Biochemist: This site on the DUF2147 domain-containing protein from Moraxella mixes greasy side chains with lysines, arginines and a glutamate, so an antibody Fv must cover nonpolar surface without stranding charges.

The target sequence is MKFATKLMAIGAGVLLSASAMAADPIVGKWKMTEKGEAKAIITISQSGDKFVGVMTKGLTEKAKKTEGRTILTDIQSQGGGKYKGKGEHPTLRIKGTVNITVSGNNLTIKSITGTQTGVRQ

The starting Fv, numbered sequentially along each chain, is VH: QVQLQQPGAELVRPGASVKLSCKASGYTSRVHVYNWFKQRPDQGLEWIGRIFPYEGDTHYNQKFKDKAILTVDRSSSTAYMQLSSLTSEDSAVYYCTRIEIGMFDAEDTEYWGQGTSVTVSS VL: DVVMTQTPLSLPVSLGDQASISCRSSQTLLDSKSGNEFHWYLQKPGQSPKLLIYKVDDRASGVPDRFSGSGSGTDFTLKISRVEAEDLGVYFCSQLLNGKYTFGGGTKLEIK

Modelled complex:
């Protein structure tokens, strides 16, 4: 049962829920832009001790055709809001190294092909 | 636009090797991958393999693992396929393709060379 | 390996006819990580193959709307509503489940 028990903070009377943990800053929905144009929403979630990114919404007609594709895999925290992992094209079975920085509501993905930016939704 | 230039024909002896080239021209700043295909005159298409130039990853059809070696020279934008120990079964048209991978607007763009006709004869 | 079976092997038509080409895969393509990675190619006489329809039903750039694709899972169809002279050639279906291409044997569209 993941729910129902809150931890008591001794001496302060504060109840803490044992059923929820704060998500890593990279987790969430990110609206990705290219040259100032919104292209897609990527949802980053935790998978074990790593993170994965899925394109969950296309914001252009072309991007709508690839909804549901996993595009980030094996993302691991490097500390200080930095992450490293793989950009993936699962159909073609290719992966390339990506470096991700999260700062507040901003996400930056750097790879051999350049830089992509995102804003938390 | 990307164009892929392949030699038109190669005539080779049985037992020899041949190295087929595929030179890309045009503006090519996108992430891309090369594939190679075999087509015999009375047959459909067979996939030989794929190479990702940036990290050197190759994936082969198991049928061609001991026949073909894929390489890329990034500085000249040229993909290569070496075929070894040629027999008459290797006589075919060989196509290279290049897929420029879409990012968030996600449509991949696929380019085909015109093919190289390899004839293996004594 | 995923086997792609096309029917018919030869399809003689008159100009203006409808044409229908079927392709069946030996495994479902619906459960692949990237959806139905099923495509149609046209190889005109003396030319390399050219992508015609990708991802089952999306026409490639410059492909007329008389071409349409449909299907899901294991059964796929290409239709041409009004065959024109430039449509002749060999049509191939293809898939790339797990990143490995296989192709159908082809359907030769011949204009009578």
């Amino acid at each position: 049962m993941k729910f129902a028990t809150k931890l008591m903070a001794i001496g302060a009377g504060v109840l803490l829920s044992a059923s929820a943990m704060a998500a890593d800053p990279i987790v969430g929905k990110w609206k990705m832009t290219e040259k100032g144009e919104a292209k897609a929403i990527i949802t980053i979630s935790q998978s074990g001790d790593k993170f994965v990114g899925v394109m969950t919404k296309g914001l252009t007609e072309k991007a709508k055709k690839t909804e549901g594709r996993t595009i980030l895999t094996d993302i691991q925290s490097q500390g200080g809001g930095k992450y490293k992992g793989k950009g993936e094209h699962p159909t073609l079975r290719i992966k390339g190294t990506v470096n991700i920085t999260v700062s507040g509501n901003n996400l930056t993905i750097k790879s051999i092909t350049g830089t992509q930016t995102g804003v938390r939704q | 636009q990307v164009q892929l230039q392949q030699p038109g024909a190669e005539l080779v002896r049985p037992g020899a090797s041949v190295k087929l080239s595929c030179k890309a021209s045009g503006y090519t700043s996108r992430v891309h991958v090369y594939n190679w295909f075999k087509q015999r005159p009375d047959q459909g298409l067979e996939w030989i393999g794929r190479i990702f130039p940036y990290e050197g990853d190759t994936h082969y059809n198991q049928k061609f693992k001991d026949k073909a070696i894929l390489t890329v020279d990034r500085s000249s934008s040229t993909a290569y396929m070496q075929l070894s120990s040629l027999t008459s079964e290797d006589s075919a048209v060989y196509y290279c393709t290049r897929i420029e991978i879409g990012m968030f607007d996600a449509e991949d763009t696929e380019y085909w060379g015109q093919g190289t006709s390899v004839t293996v004869s004594s | 390996d995923v086997v792609m079976t096309q029917t018919p092997l030869s399809l003689p038509v008159s100009l203006g006819d409808q044409a229908s080409i079927s392709c069946r895969s030996s495994q479902t393509l619906l459960d692949s990580k990237s959806g139905n990675e099923f495509h149609w190619y046209l190889q005109k006489p003396g030319q390399s193959p050219k992508l015609l329809i990708y991802k089952v039903d999306d026409r490639a750039s410059g492909v007329p709307d008389r071409f349409s694709g449909s299907g899901s899972g294991t059964d796929f169809t290409l239709k041409i509503s009004r065959v024109e002279a430039e449509d002749l050639g060999v049509y191939f279906c293809s898939q790339l489940l797990n990143g490995k291409y296989t192709f159908g044997g082809g359907t030769k569209l011949e204009i009578k």

Structural biologist: The structures and binding effects are all computed, so they may be mistaken. Initially, VH F104 in CDR-H3 lies against target M32, K39, A40, I42, I71 and Q116, while VL E37 pairs with target R69.

Biochemist: What happens in the first trial, VL K33->H/E37->P/D58->N?

Structural biologist: Predicted affinity is lower. In CDR-L1, H33 gains contact with target T70, but P37 trades the R69 salt bridge and T91 packing for contact with R93. N58 loses a marginal touch on target K65. The missing salt bridge is a plausible cost.

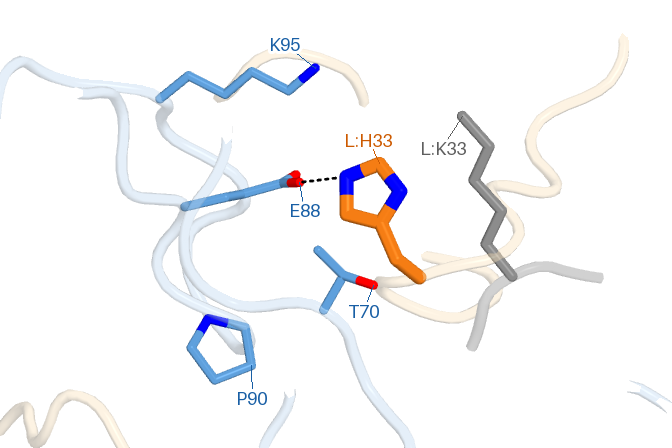
VL K33->H near target T70, E88, P90 and K95, with the old side chain gray, the new orange and target residues blue. Throughout, dashed lines are the polar contacts of just the one model drawn; the text follows the consensus of the predictions, so the two can differ.

Biochemist: And VH R50->Q with VL D58->E/N98->D?

Structural biologist: The set is predicted to be damaging. No reliable pose emerges. R50 originally rests on target I94, which shorter glutamine may not reach, but the substitutions cannot be separated.

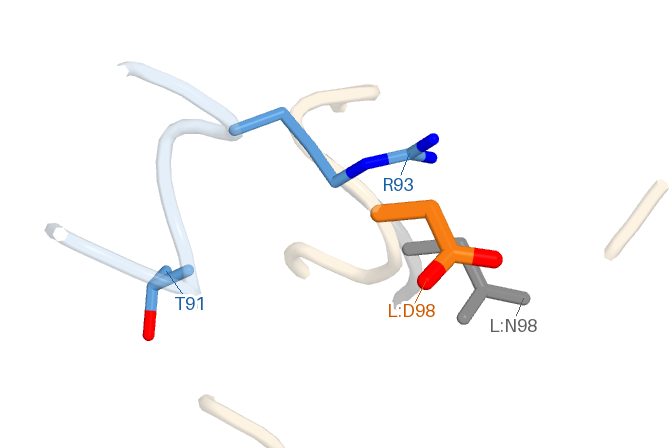
VL N98->D, laid onto the earlier pose, with target T91 and R93.

Biochemist: What about VH D105->S/A106->Q with VL S34->V?

Structural biologist: Predicted affinity falls, and the binding mode becomes uncertain. A106 and S34 only graze the target, whereas D105 forms a salt bridge with target K39 that serine cannot replace.

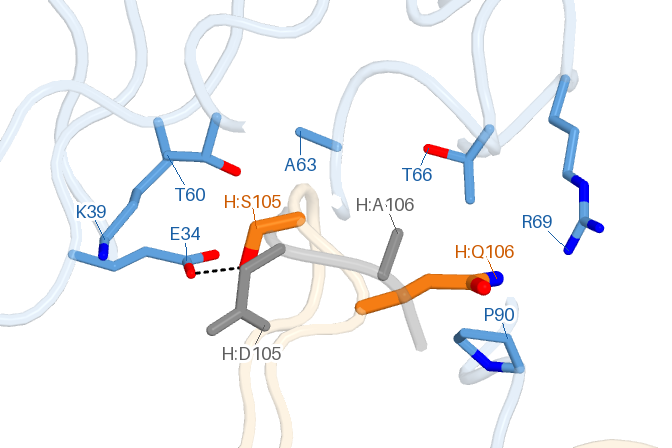
VH D105->S/A106->Q with target E34, K39, T60 and R69.

Biochemist: How does VH V31->I/F104->Y/A106->E fare?

Structural biologist: Its predicted affinity is much lower. Without a dependable pose, I can only suspect that tyrosine's hydroxyl suits F104's largely nonpolar surroundings poorly. Enlarging V31 against target T113, or adding charge near target K62, could also matter.

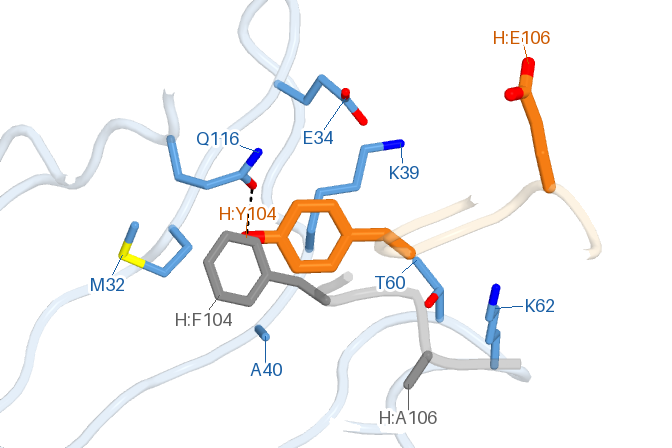
VH F104->Y/A106->E with target M32, K39, A40 and K62.

Biochemist: And VH F104->K/D105->E with VL D58->Y?

Structural biologist: These are predicted to be severely damaging, and the Fv has no convincing placement. Lysine would bring charge where the phenyl ring meets target M32 and I71, probably an expensive exchange.

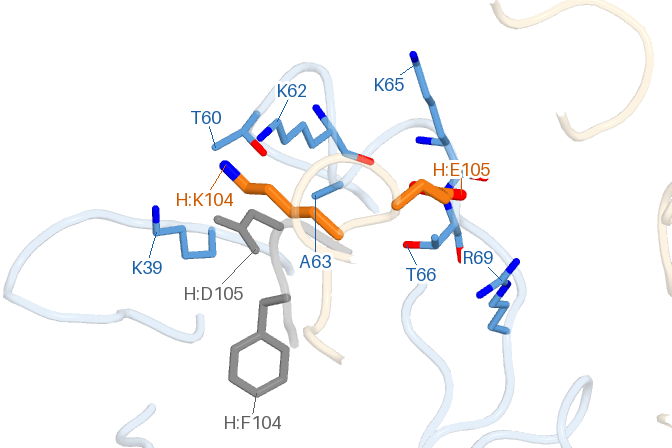
VH F104->K/D105->E, laid onto the earlier pose, with target K39, T60, K62 and T66.

Biochemist: What does VH I101->S do alone?

Structural biologist: It lowers predicted affinity, so the starting Fv remains the working design. Isoleucine packs against target H89, while serine contacts L92 instead. New hydrogen bonds elsewhere apparently fail to compensate, suggesting that this CDR-H3 position needs nonpolar bulk.

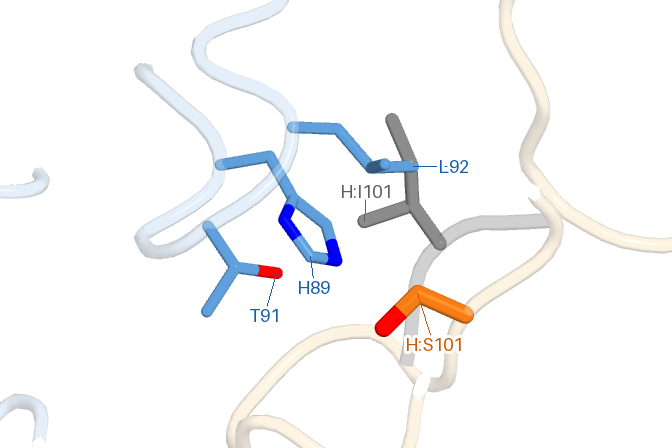
VH I101->S, with the old binder laid onto the new pose, near target H89, T91 and L92.

Biochemist: What about VH Y54->G with VL D31->N/N98->G?

Structural biologist: Predicted affinity is higher, and this becomes the working design. Positions 54 and 31 lack steady target contacts before and after, and 98 still only brushes target R93. The contacts leave the gain unexplained.

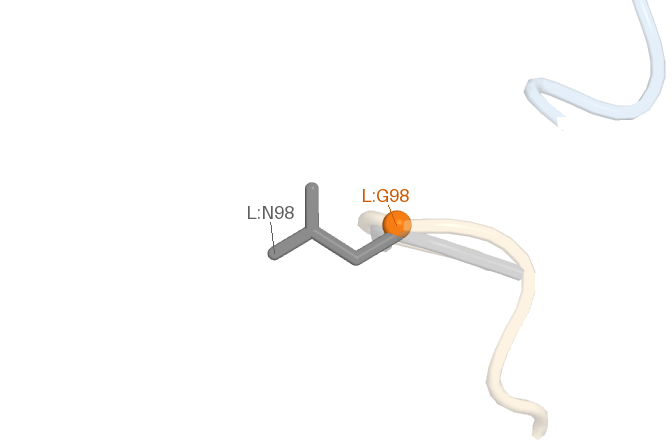
VL N98->G, with the old binder laid onto the new pose and no target residue near enough to draw.

Biochemist: And VH D57->I/A106->T/E107->S on top of that?

Structural biologist: The combination is predicted to be advantageous and is carried forward. In CDR-H2, I57 packs against target I112, which aspartate hardly reaches. T106 adds packing on target L92 and a backbone hydrogen bond to K62. S107 gives up a salt bridge to K62, but VH D108 takes it over. Better nonpolar coverage may outweigh a lost salt bridge between VH R30 and target E34.

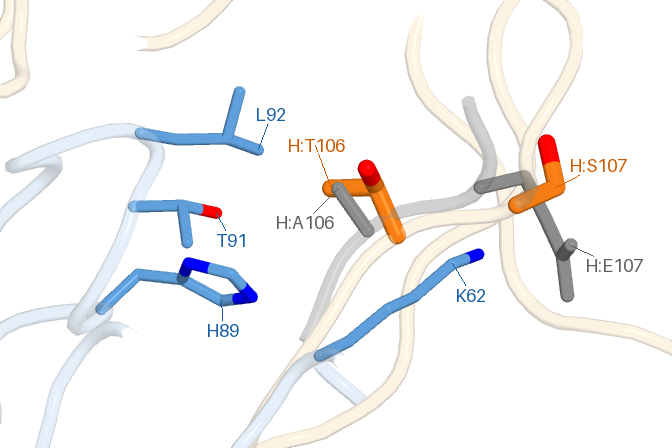
VH A106->T/E107->S with target K62, H89, T91 and L92.

Biochemist: How does VL G99->R compare?

Structural biologist: Predicted affinity drops. This CDR-L3 glycine skims target L92, R93 and I94, and arginine packs against R93 and I94. Placing one positive charge beside another, or losing glycine's flexibility, may outweigh the added contact.

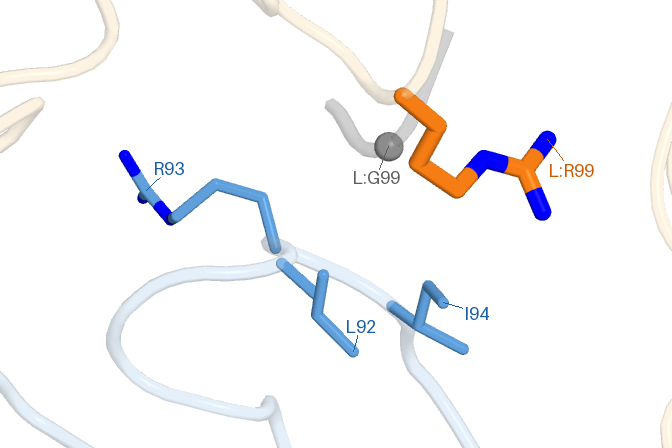
VL G99->R with target L92, R93 and I94.

Biochemist: What about VH T58->I?

Structural biologist: It raises predicted affinity and joins the working design. Neither side chain contacts the target steadily, so the effect looks indirect, perhaps a repositioning of CDR-H2. VH E55 replaces I57 against target I112, VH H59 meets I94, and VH I101 packs on H89.

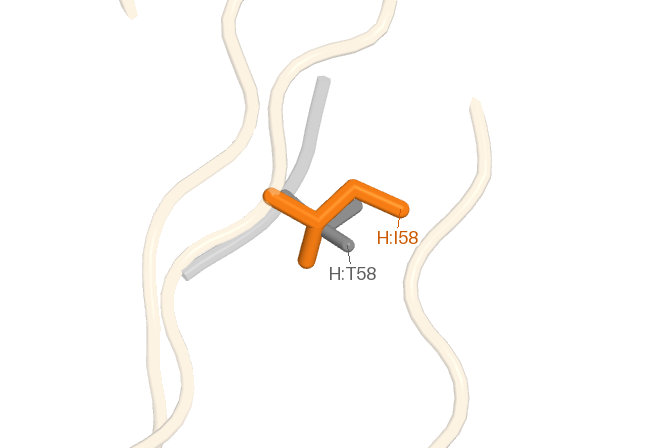
VH T58->I, with the old binder laid onto the new pose and no target residue within drawing range.

Biochemist: And VH I101->V/G102->W with VL L96->M?

Structural biologist: Together they are predicted to be highly damaging. V101 retains target H89 and T113 and adds L92, W102 reaches E34 and K39, and M96 packs on T91. However, VH M103 loses its backbone hydrogen bonds to target E34 and T113. The bulky indole may displace the loop.

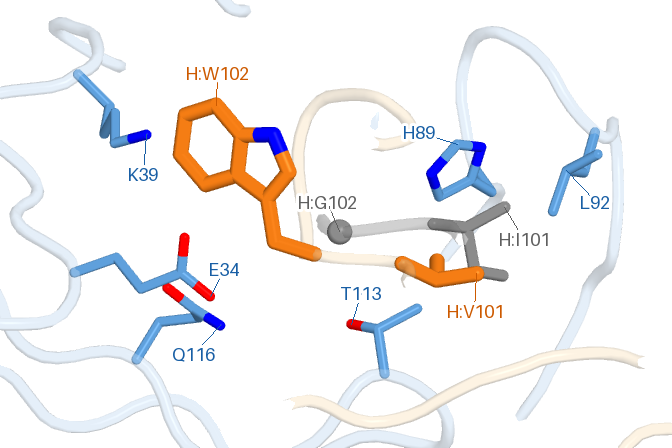
VH I101->V/G102->W with target E34, K39, H89 and T113.

Biochemist: What comes of VH I101->L/G102->P/S107->T?

Structural biologist: Predicted affinity is far lower, with no trustworthy pose. G102 normally hydrogen-bonds to target H89 through its backbone. Proline lacks an amide hydrogen and restricts the backbone, so it may disrupt that arrangement, though its effect is not isolated.

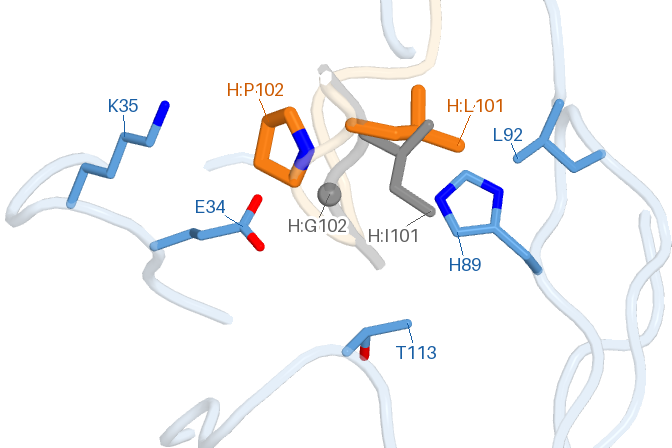
VH I101->L/G102->P with target E34, H89, L92 and T113.

Biochemist: What about VH F52->I?

Structural biologist: That substitution is predicted to be damaging. The CDR-H2 phenyl ring spans target I94 and I112, whereas isoleucine only grazes I112. Hydrophobicity alone seems insufficient without the ring's reach.

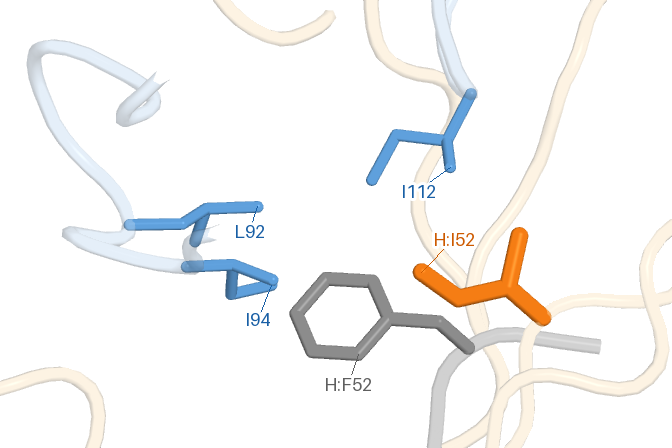
VH F52->I with target L92, I94 and I112.

Biochemist: And VH F52->Y?

Structural biologist: Predicted affinity is much lower. Tyrosine keeps target I94 but loses I112, and the VH M103 bond to T113 and VL D58 salt bridge to K65 disappear. The hydroxyl may shift the fit. Both replacements weaken this position's contact with I112.

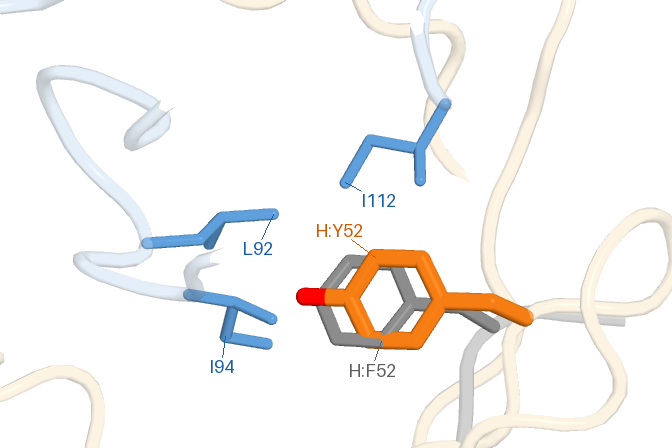
VH F52->Y with target L92, I94 and I112.

Biochemist: What does VL E37->Y do?

Structural biologist: It is predicted to be strongly damaging. Glutamate makes a salt bridge with target R69 and a hydrogen bond with T91. Tyrosine hydrogen-bonds to R69 and R93 but neutralizes neither. Proline also removes that salt bridge, suggesting that the charge matters.

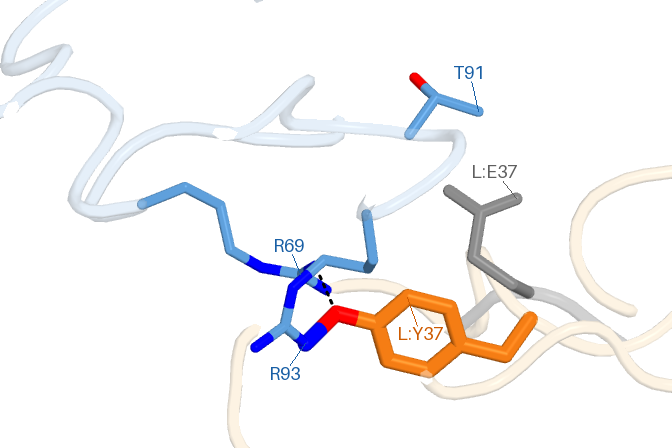
VL E37->Y, with the old binder laid onto the new pose, near target R69, T91 and R93.

Biochemist: And VH T106->I?

Structural biologist: Predicted affinity is lower. Threonine now rests against target T91, while isoleucine contacts L92 instead, and VH M103 loses its backbone bond to T113. The larger side chain may nudge CDR-H3 out of place.

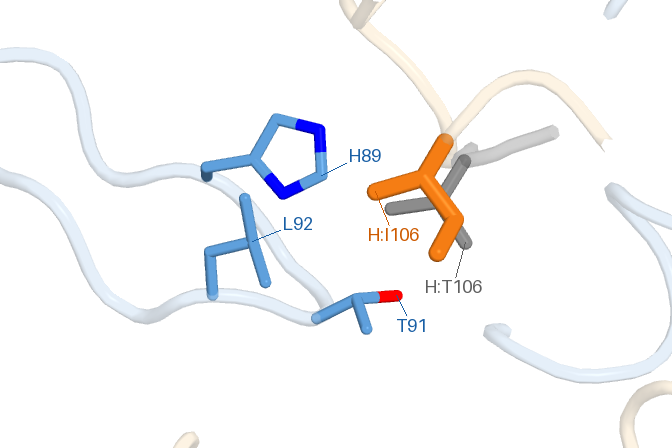
VH T106->I with target H89, T91 and L92.

Biochemist: What about VH E55->G/I57->V/D108->R?

Structural biologist: Predicted affinity falls sharply. The pose shifts, G55 loses target I112, V57 only brushes I94, and R108 loses K62. Lost packing and repulsion from that lysine could both contribute.

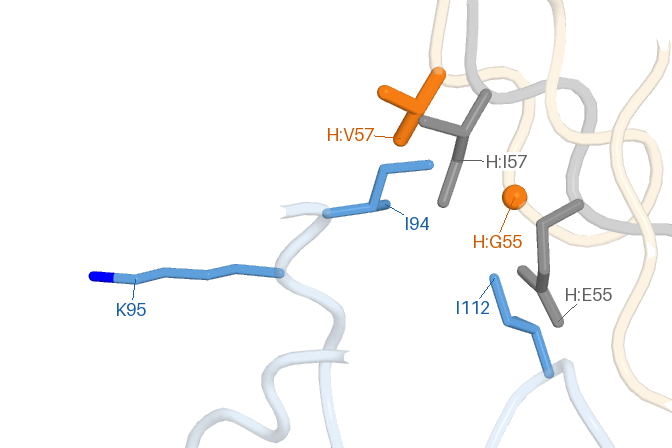
VH E55->G/I57->V with target I94, K95 and I112.

Biochemist: Which design is best overall?

Structural biologist: The one carrying VH Y54->G/D57->I/T58->I/A106->T/E107->S and VL D31->N/N98->G. Its predicted affinity is far higher than the starting Fv's, and its interface is modelled with confidence.

Its sequence is VH: QVQLQQPGAELVRPGASVKLSCKASGYTSRVHVYNWFKQRPDQGLEWIGRIFPGEGIIHYNQKFKDKAILTVDRSSSTAYMQLSSLTSEDSAVYYCTRIEIGMFDTSDTEYWGQGTSVTVSS VL: DVVMTQTPLSLPVSLGDQASISCRSSQTLLNSKSGNEFHWYLQKPGQSPKLLIYKVDDRASGVPDRFSGSGSGTDFTLKISRVEAEDLGVYFCSQLLGGKYTFGGGTKLEIK

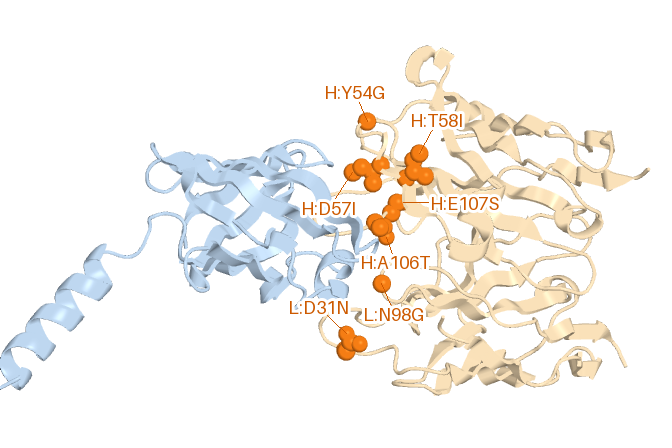
The final complex, with the target pale blue, the binder pale orange and side chains that differ from the start as orange spheres.

Biochemist: So what does this target want?

Structural biologist: The predictions favor a nonpolar CDR-H3 core: VH I101 against target H89 and T113, M103 against L72 and I109, and F104 against M32, M55 and I71. They favor glycine at VH 102 and threonine at 106, apparently preserving the loop's backbone hydrogen bonds. In CDR-H2, they favor F52 across target I94 and I112, supported indirectly by I58.

Around that core, the preferred design pairs acids with target bases: VL E37 with R69, VH D105 with K39, and VL D57 and D58 with K65. The predictions argue against removing the VL 37 charge, adding a hydroxyl at VH 52, or putting arginine beside target R93. The case against polar replacements for VH F104 or G102 substitutions rests only on combined changes. Extra contacts that disturb the existing fit are best avoided.